Redesigning a nanobody against a cupin domain

The nanobody covered a patch of strands and adjoining loops on a cupin type-2 domain-containing protein from Hyphomonadaceae, where hydrophobic side chains lay among glutamates. Every structure and binding outcome described here came from computation, and none was measured.

Target sequence: MTTILQSEVFMNSPVEEATDLGGGIRRTLLGYDDKILMAKVWFEAEAVGAVHTHPHSQVTYVVSGQFAAEVGGQTQLLGEGGCFFVPSMAPHGVVCVEPGILIDVFSPAREDFLAVEE

Starting nanobody sequence: DVQLVESGGGVVQPGGSLRLSCVASGYTSGIKIMGWYRQAPGKEREKVAHIVFPTIPLYADSAKGRFTISRDESKNTVYLQMNSLRPEDTAAYYCRAIASRGGEKYWGQGTLVTVSS

Modelled complex:
Amino acid sequence: MTTILQSEVFMNSPVEEATDLGGGIRRTLLGYDDKILMAKVWFEAEAVGAVHTHPHSQVTYVVSGQFAAEVGGQTQLLGEGGCFFVPSMAPHGVVCVEPGILIDVFSPAREDFLAVEE
Amino acid sequence: DVQLVESGGGVVQPGGSLRLSCVASGYTSGIKIMGWYRQAPGKEREKVAHIVFPTIPLYADSAKGRFTISRDESKNTVYLQMNSLRPEDTAAYYCRAIASRGGEKYWGQGTLVTVSS
Repeated sequence: MTTILQSEVFMNSPVEEATDLGGGIRRTLLGYDDKILMAKVWFEAEAVGAVHTHPHSQVTYVVSGQFAAEVGGQTQLLGEGGCFFVPSMAPHGVVCVEPGILIDVFSPAREDFLAVEE
Repeated sequence: DVQLVESGGGVVQPGGSLRLSCVASGYTSGIKIMGWYRQAPGKEREKVAHIVFPTIPLYADSAKGRFTISRDESKNTVYLQMNSLRPEDTAAYYCRAIASRGGEKYWGQGTLVTVSS
């Protein structure tokens, strides 16, 4: 049971309104509908985006900081301007080396990010 | 649970070398970063070098050119080769590990390095 609405067409993403995911990670949702979702994610140093899989295709862009990104068992260090692509079901994760910000884009939308807590 | 055990510290003259080892044991399969911090008396603990598994080394500016971090992938062991040691390198050196699953972070108990004549 997932109700996916459309985001506003313009938004601001102040970190003070971001969801605290624990472990030095905060996230806010930017634009979305059922076909696409963009999220902004703040990382403290040494914070870990745990390795996981999902069917959604993902592209991630490094806005700032430095990250060790793992995709499909391959690891690369990425700084500002770097990006990585996650094919469907590829295992992936990140470790934050220097504090920074990632932009994640998913297609289709990550419906689990849109669900309210129960 | 992960345990980290350092070894290889000691007393050495300026210009000398030491090789530190850190062995990880326990539930180590999720570790993705291991490395070294140090703490001199009266100072804050500072990063020295770490390796992002499998092979990516990263160094603090103070370590570049003198220290080399490496990993024996089969043994969950990370080494810090320290060359051209200076009195300001005197510190307790601590191993640190970071797991990518769940984000757990671990410290060793430390090994002392003293650089003095």

Residues are numbered sequentially along each chain, without an antibody numbering scheme. In the starting model, the binder's CDR1 loop placed K32 in a salt bridge with target E70, and I33 against target V95. In CDR2, V52, I56 and L58 rested on target A68, T75, L77 and V97. Framework Y37 and the CDR3 residues R96, I98 and K105 gathered around target E46. Each step changed the running best, initially this design, and was compared with it.

The first step was F53L+G102N. In CDR2, F53 had grazed target T75, while G102 in CDR3 had made no lasting contact. The result was a better predicted binder and became the running best. Leucine still only grazed T75 and asparagine found no partner, so the contacts did not explain the gain.

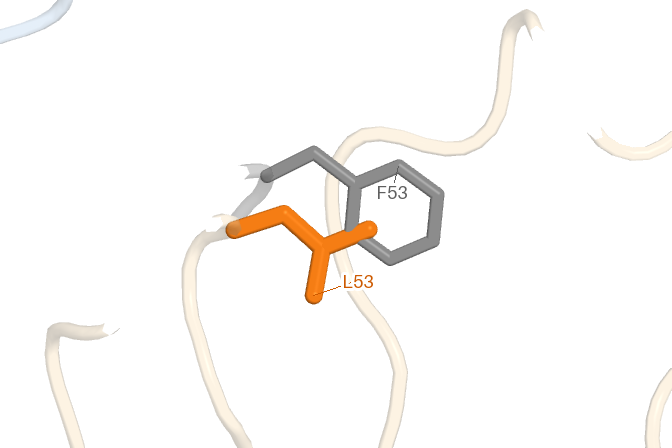
The F53L site, with no target residue near enough to draw; close-ups show old side chains in gray, new ones in orange and target residues in blue. Only one of the repeated predictions is pictured each time, with dashes for its possible hydrogen bonds; the discussion ignores those that don't recur across predictions.

A99S changed a CDR3 alanine that had brushed target V48. This gave a better predicted binder and was kept. Serine touched V48 just as lightly, but the neighboring binder residue S100 gained a backbone-to-backbone hydrogen bond with target V51. The benefit was probably indirect, through the shape of the loop.

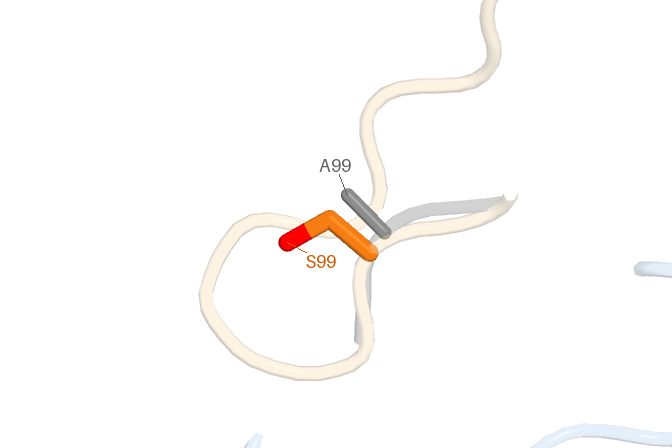
The A99S site, with no target residue close enough to appear.

Next came S100A+G103S, both in CDR3. S100 had hydrogen-bonded to target E70 as well as to the V51 backbone, and G103 had lightly touched target V48. The pair made a poorer predicted binder. Alanine kept the backbone bond but had no hydroxyl to offer E70, a loss that may have outweighed the closer contact of S103 with V48.

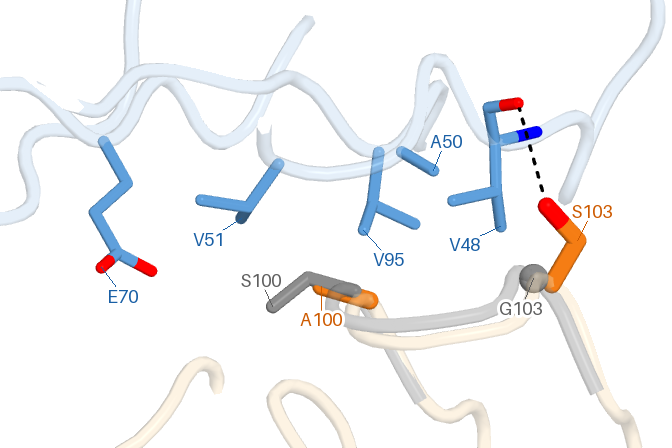
S100A+G103S beside target V48, A50, V51, E70 and V95.

In P57L+I98V, the CDR2 proline had no stable partner, whereas the CDR3 isoleucine had lain against target E46 and V95. A poorer predicted binder resulted. L57 stayed out of contact, and the shorter V98 retained only E46. The nanobody moved, gaining some packing but losing hydrogen bonds from K32, K47 and S100 to target T75, V97 and V51, respectively. Those losses may explain the decline.

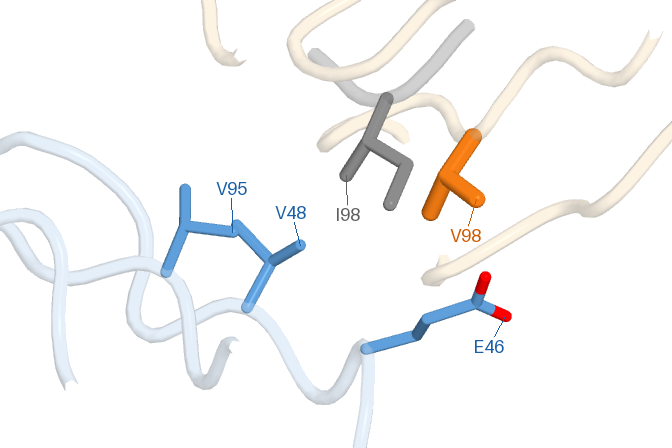
I98V with target E46, V48 and V95.

I33L+P54G+G103S altered all three CDRs. I33 had rested on target V95, P54 had lacked a partner, and G103 had skimmed target V48. The combination was a better predicted binder and was carried forward. The nanobody resettled, with L33 only brushing V95, G54 still free and S103 against target G23. Binder V52 reached V95, and L53 met target A68 and A69. This new hydrophobic packing plausibly compensated for lost contacts, including the bond from S100 to V51, though no single change could be credited.

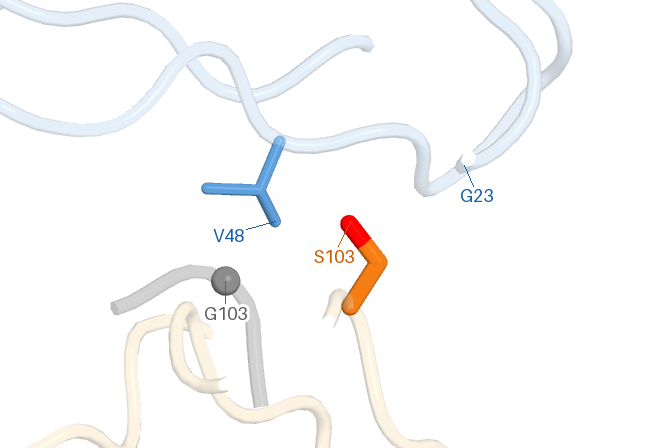
G103S near target G23 and V48.

The following step, I98M+S100G+S103Y, replaced CDR3 residues that had contacted target E46, V48 (faintly) and G23, respectively. It produced a far poorer predicted binder. Yet M98 added contact with V48, G100 brushed V48 and A50, and Y103 spread over G23, E46 and A47 while hydrogen-bonding to the A45 backbone. The contacts gave no explanation, showing that touching more of a target need not improve a design.

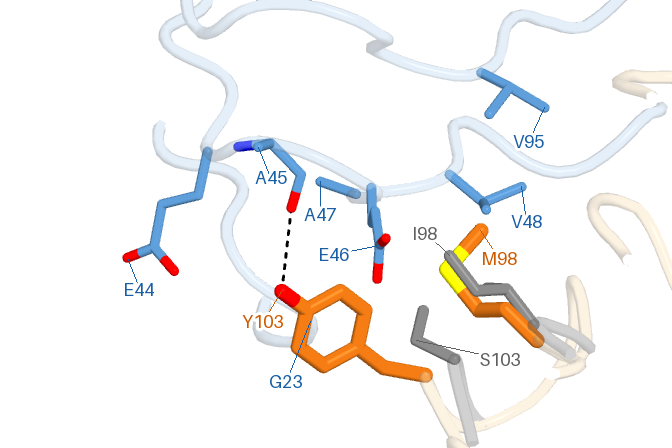
S103Y and I98M among target G23, E44, A45, E46, A47, V48 and V95.

R96I+S103Y changed the arginine that had lain against target E46 in a salt bridge, along with the serine beside target G23. This variant was a much poorer predicted binder. I96 lost touch with the target, and Y103 lay against G23 and A47. Binder K105 took up a salt bridge with E46, but apparently could not compensate. Losing the arginine was a likely cost, although the tyrosine had now appeared in two large declines.

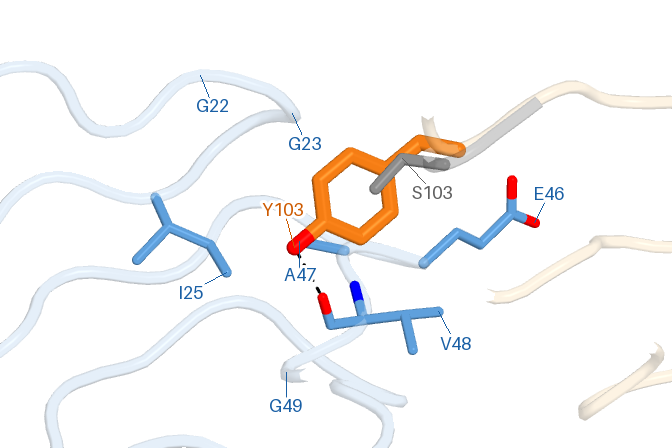
S103Y with target G22, G23, I25 and E46 through G49.

K32R+N102R introduced arginine into CDR1 and CDR3. K32 had paired with target E70 and leaned on V95, while N102 had no regular contact. The design emerged as a poorer predicted binder. R32 preserved the salt bridge but lay against V48 instead of V95, and R102 only skimmed target G23. Lysine may have fitted better, though the two changes were not separated.

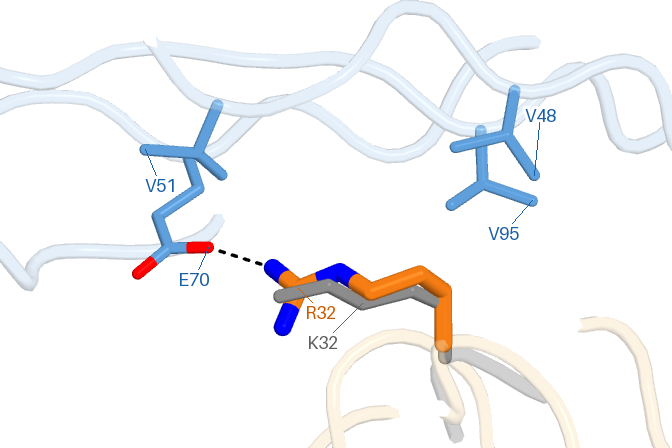
K32R with target V48, V51, E70 and V95.

I56T changed a CDR2 residue that had rested on target Q76 and L77. On its own, it made a poorer predicted binder. Threonine kept only L77, and CDR2 slid toward that residue, with V52 leaving target A68 and V95 and L53 leaving A69. The larger, nonpolar isoleucine had probably helped hold the loop in register.

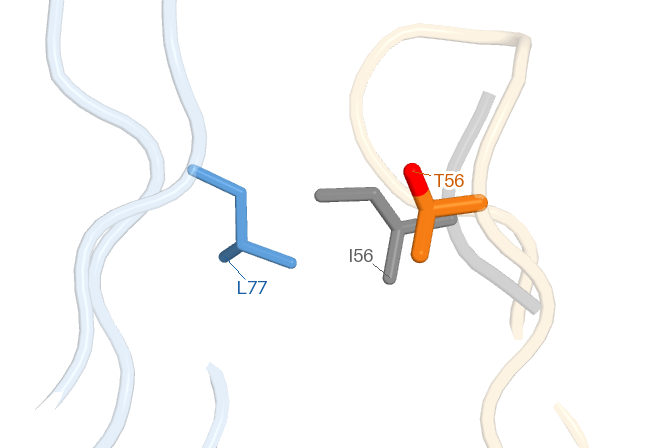
I56T beside target L77, with the old binder laid onto the new pose.

P57L was then tried alone, at a position still without a lasting target contact. This time the outcome was a better predicted binder, the new running best. Leucine found no partner either, but neighboring I56 gained contact with target A68, while R96 lost some packing against E46. Removing the rigid proline may have let CDR2 settle. The earlier trial of this change had differed in both its background and its companion change.

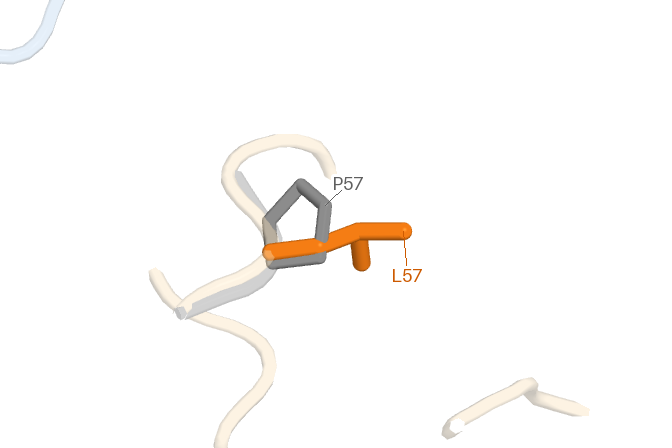
The P57L site, with no target residue within drawing range.

In T55L+L58A+S100N, T55 of CDR2 had hydrogen-bonded to target T75, L58 had covered V97, and S100 had brushed V48. The three together yielded a far poorer predicted binder. L55 lay along T75, Q76 and L77, but I56 lost its contacts. A58 fell short of V97, which L57 now touched, and N100 skimmed V48 and A50. Giving up a hydrogen bond and two established hydrophobic anchors probably cost more than the rearrangement returned.

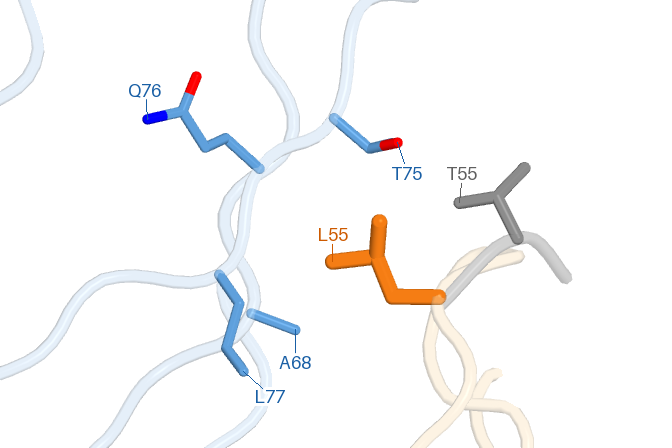
T55L against target A68, T75, Q76 and L77.

S100A, by itself, removed the hydroxyl from a serine that now only grazed target V48. The variant was a comparable predicted binder, and the running best stood. Alanine made the same faint contact. With the earlier bond to E70 already gone, the hydroxyl apparently had little left to contribute.

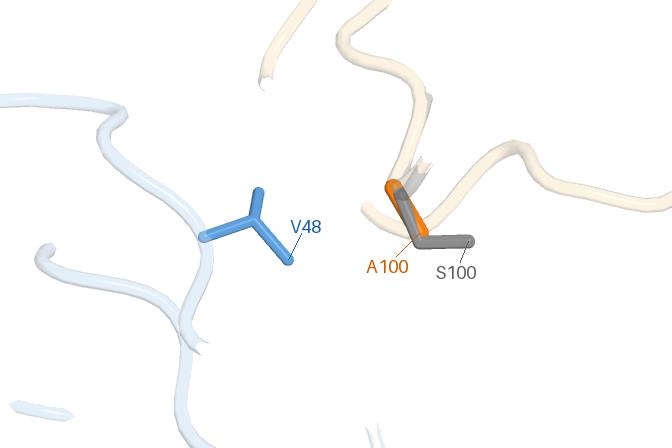
S100A next to target V48.

L33V+L58F+S103V followed. L33 had by then lost regular contact, L58 lay on target V97, and S103 hydrogen-bonded to the backbone of target V48. The outcome was a much poorer predicted binder. V33 brushed V95 and V97, F58 covered L77 and V97, and V103 met V48 and A50 without the hydrogen bond. The nanobody also shifted, pulling V52 off A68 and V95 and breaking the bond from K47 to the V97 backbone. The bulkier ring and the missing hydroxyl were both plausible causes.

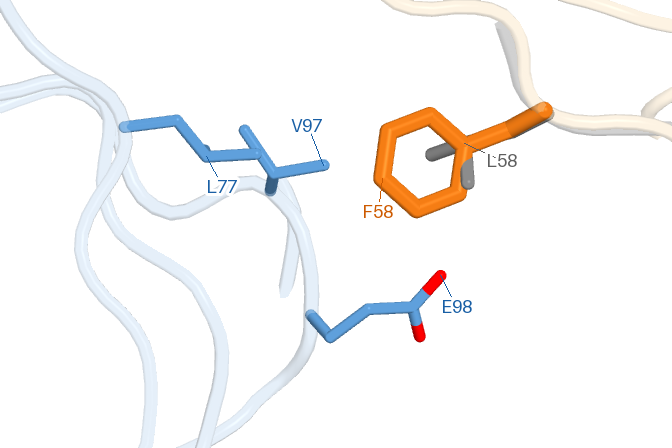
L58F with target L77, V97 and E98, the old binder being laid onto the new pose.

L33M+S99D+S103Q replaced the unengaged leucine, a serine that brushed target V48, and the serine bonded to the V48 backbone. It gave a similar predicted binder and was not adopted. M33 reached target E46, D99 made no lasting contact, and Q103 kept the backbone bond while touching G23 and V48. Position 103 thus seemed to accept a longer side chain that remained polar.

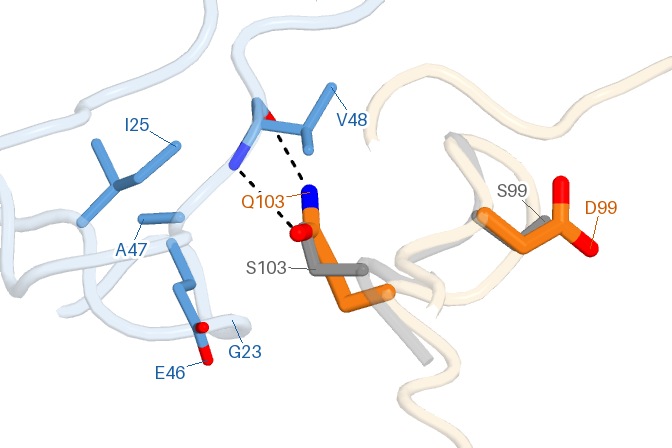
S103Q and S99D with target G23, I25, E46, A47 and V48.

Within CDR3, I98V+S100E+E104Q changed residues that had, in turn, rested on target E46, grazed V48 and lacked a partner. The design proved a better predicted binder and became the running best. V98 retained E46 and Q104 stayed free, while E100 lay against target A50 and hydrogen-bonded to the V51 backbone. Binder N102 and S103 both gained bonds to the backbone of target G23, and K32 met V48. Backbone groups offer hydrogen-bond partners even where side chains are nonpolar or absent, and using them probably helped seat CDR3.

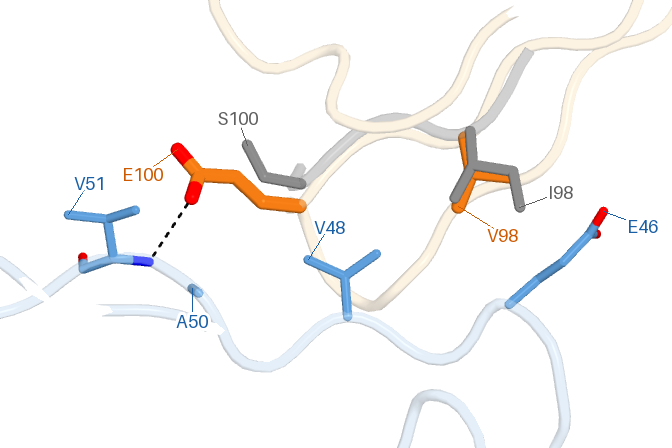
S100E and I98V with target E46, V48, A50 and V51.

Then came I56V+S103F+K105Y. I56 had spanned target A68, Q76 and L77, S103 had bonded to the G23 and V48 backbones, and K105 had skimmed A45 and E46. These changes made a far poorer predicted binder. V56 reached only L77, F103 touched G23 without either bond, and Y105 made only glancing contacts. The hydrogen bonds of T55 and N102 also vanished, as did a salt bridge from framework K47 to target E98. Weakening CDR2 packing and CDR3 bonding together was the likely cause.

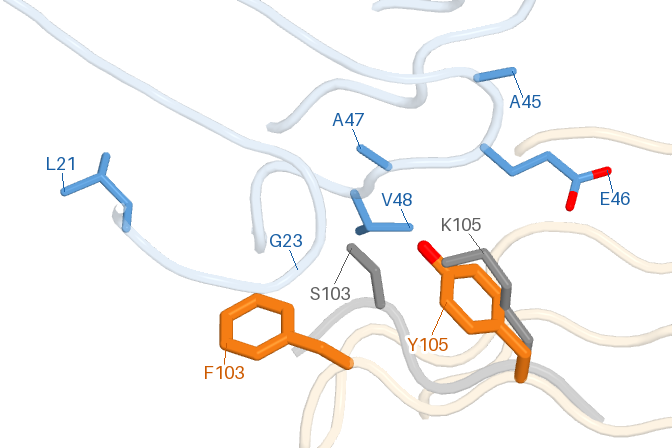
S103F and K105Y near target L21, G23 and A45 through V48.

L33I+N102G restored two starting residues. L33 had lightly touched target E46 and V95, and N102 had bonded to the G23 backbone. The reversion was a poorer predicted binder. I33 pressed more closely on both its partners, but glycine could not supply the asparagine's bond, and the K47 salt bridge with E98 disappeared. The polar losses seemed to outweigh the added packing.

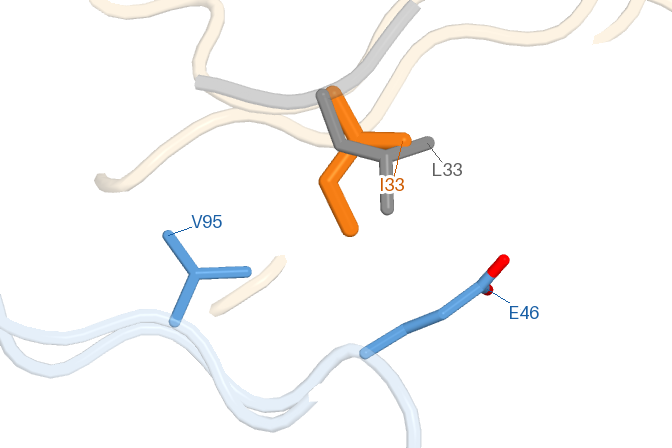
L33I with target E46 and V95.

The best design overall was the one reached with I98V+S100E+E104Q, which also carried I33L+F53L+P54G+P57L+A99S+G102N+G103S. It was a far better predicted binder than the starting nanobody, and its interface was modelled with confidence.

Final nanobody sequence: DVQLVESGGGVVQPGGSLRLSCVASGYTSGIKLMGWYRQAPGKEREKVAHIVLGTILLYADSAKGRFTISRDESKNTVYLQMNSLRPEDTAAYYCRAVSERNSQKYWGQGTLVTVSS

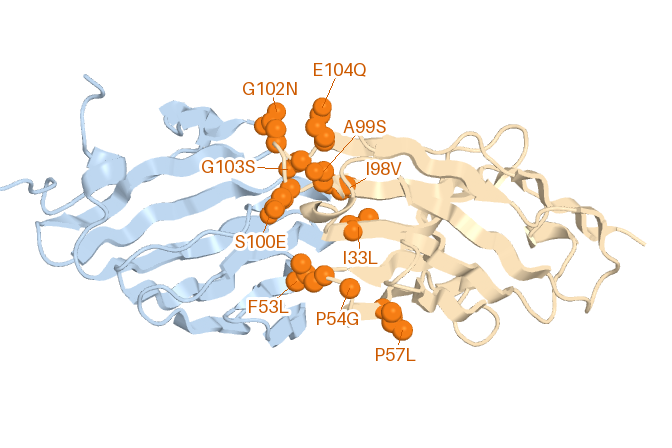
The whole final complex, with the target pale blue, the binder pale orange and side chains that differ from the start as orange spheres.

For this target, the predictions favored aliphatic residues at binder positions 52, 53, 56 and 58, covering target A68, A69, L77, V95 and V97, with T55 hydrogen-bonded to T75 and leucine rather than proline at 57. They favored positive charges opposite the target's glutamates: K32 with E70, K47 with E98, and R96 with E46, which also met Y37 and V98. In CDR3 they favored polar side chains at 100, 102 and 103 that could bond to the target backbone at V51, G23 and V48. They disfavored smaller residues at 56 and, with less certainty because the changes came in groups, aromatic or nonpolar side chains at 103, alanine or phenylalanine at 58, and the loss of T55 or R96.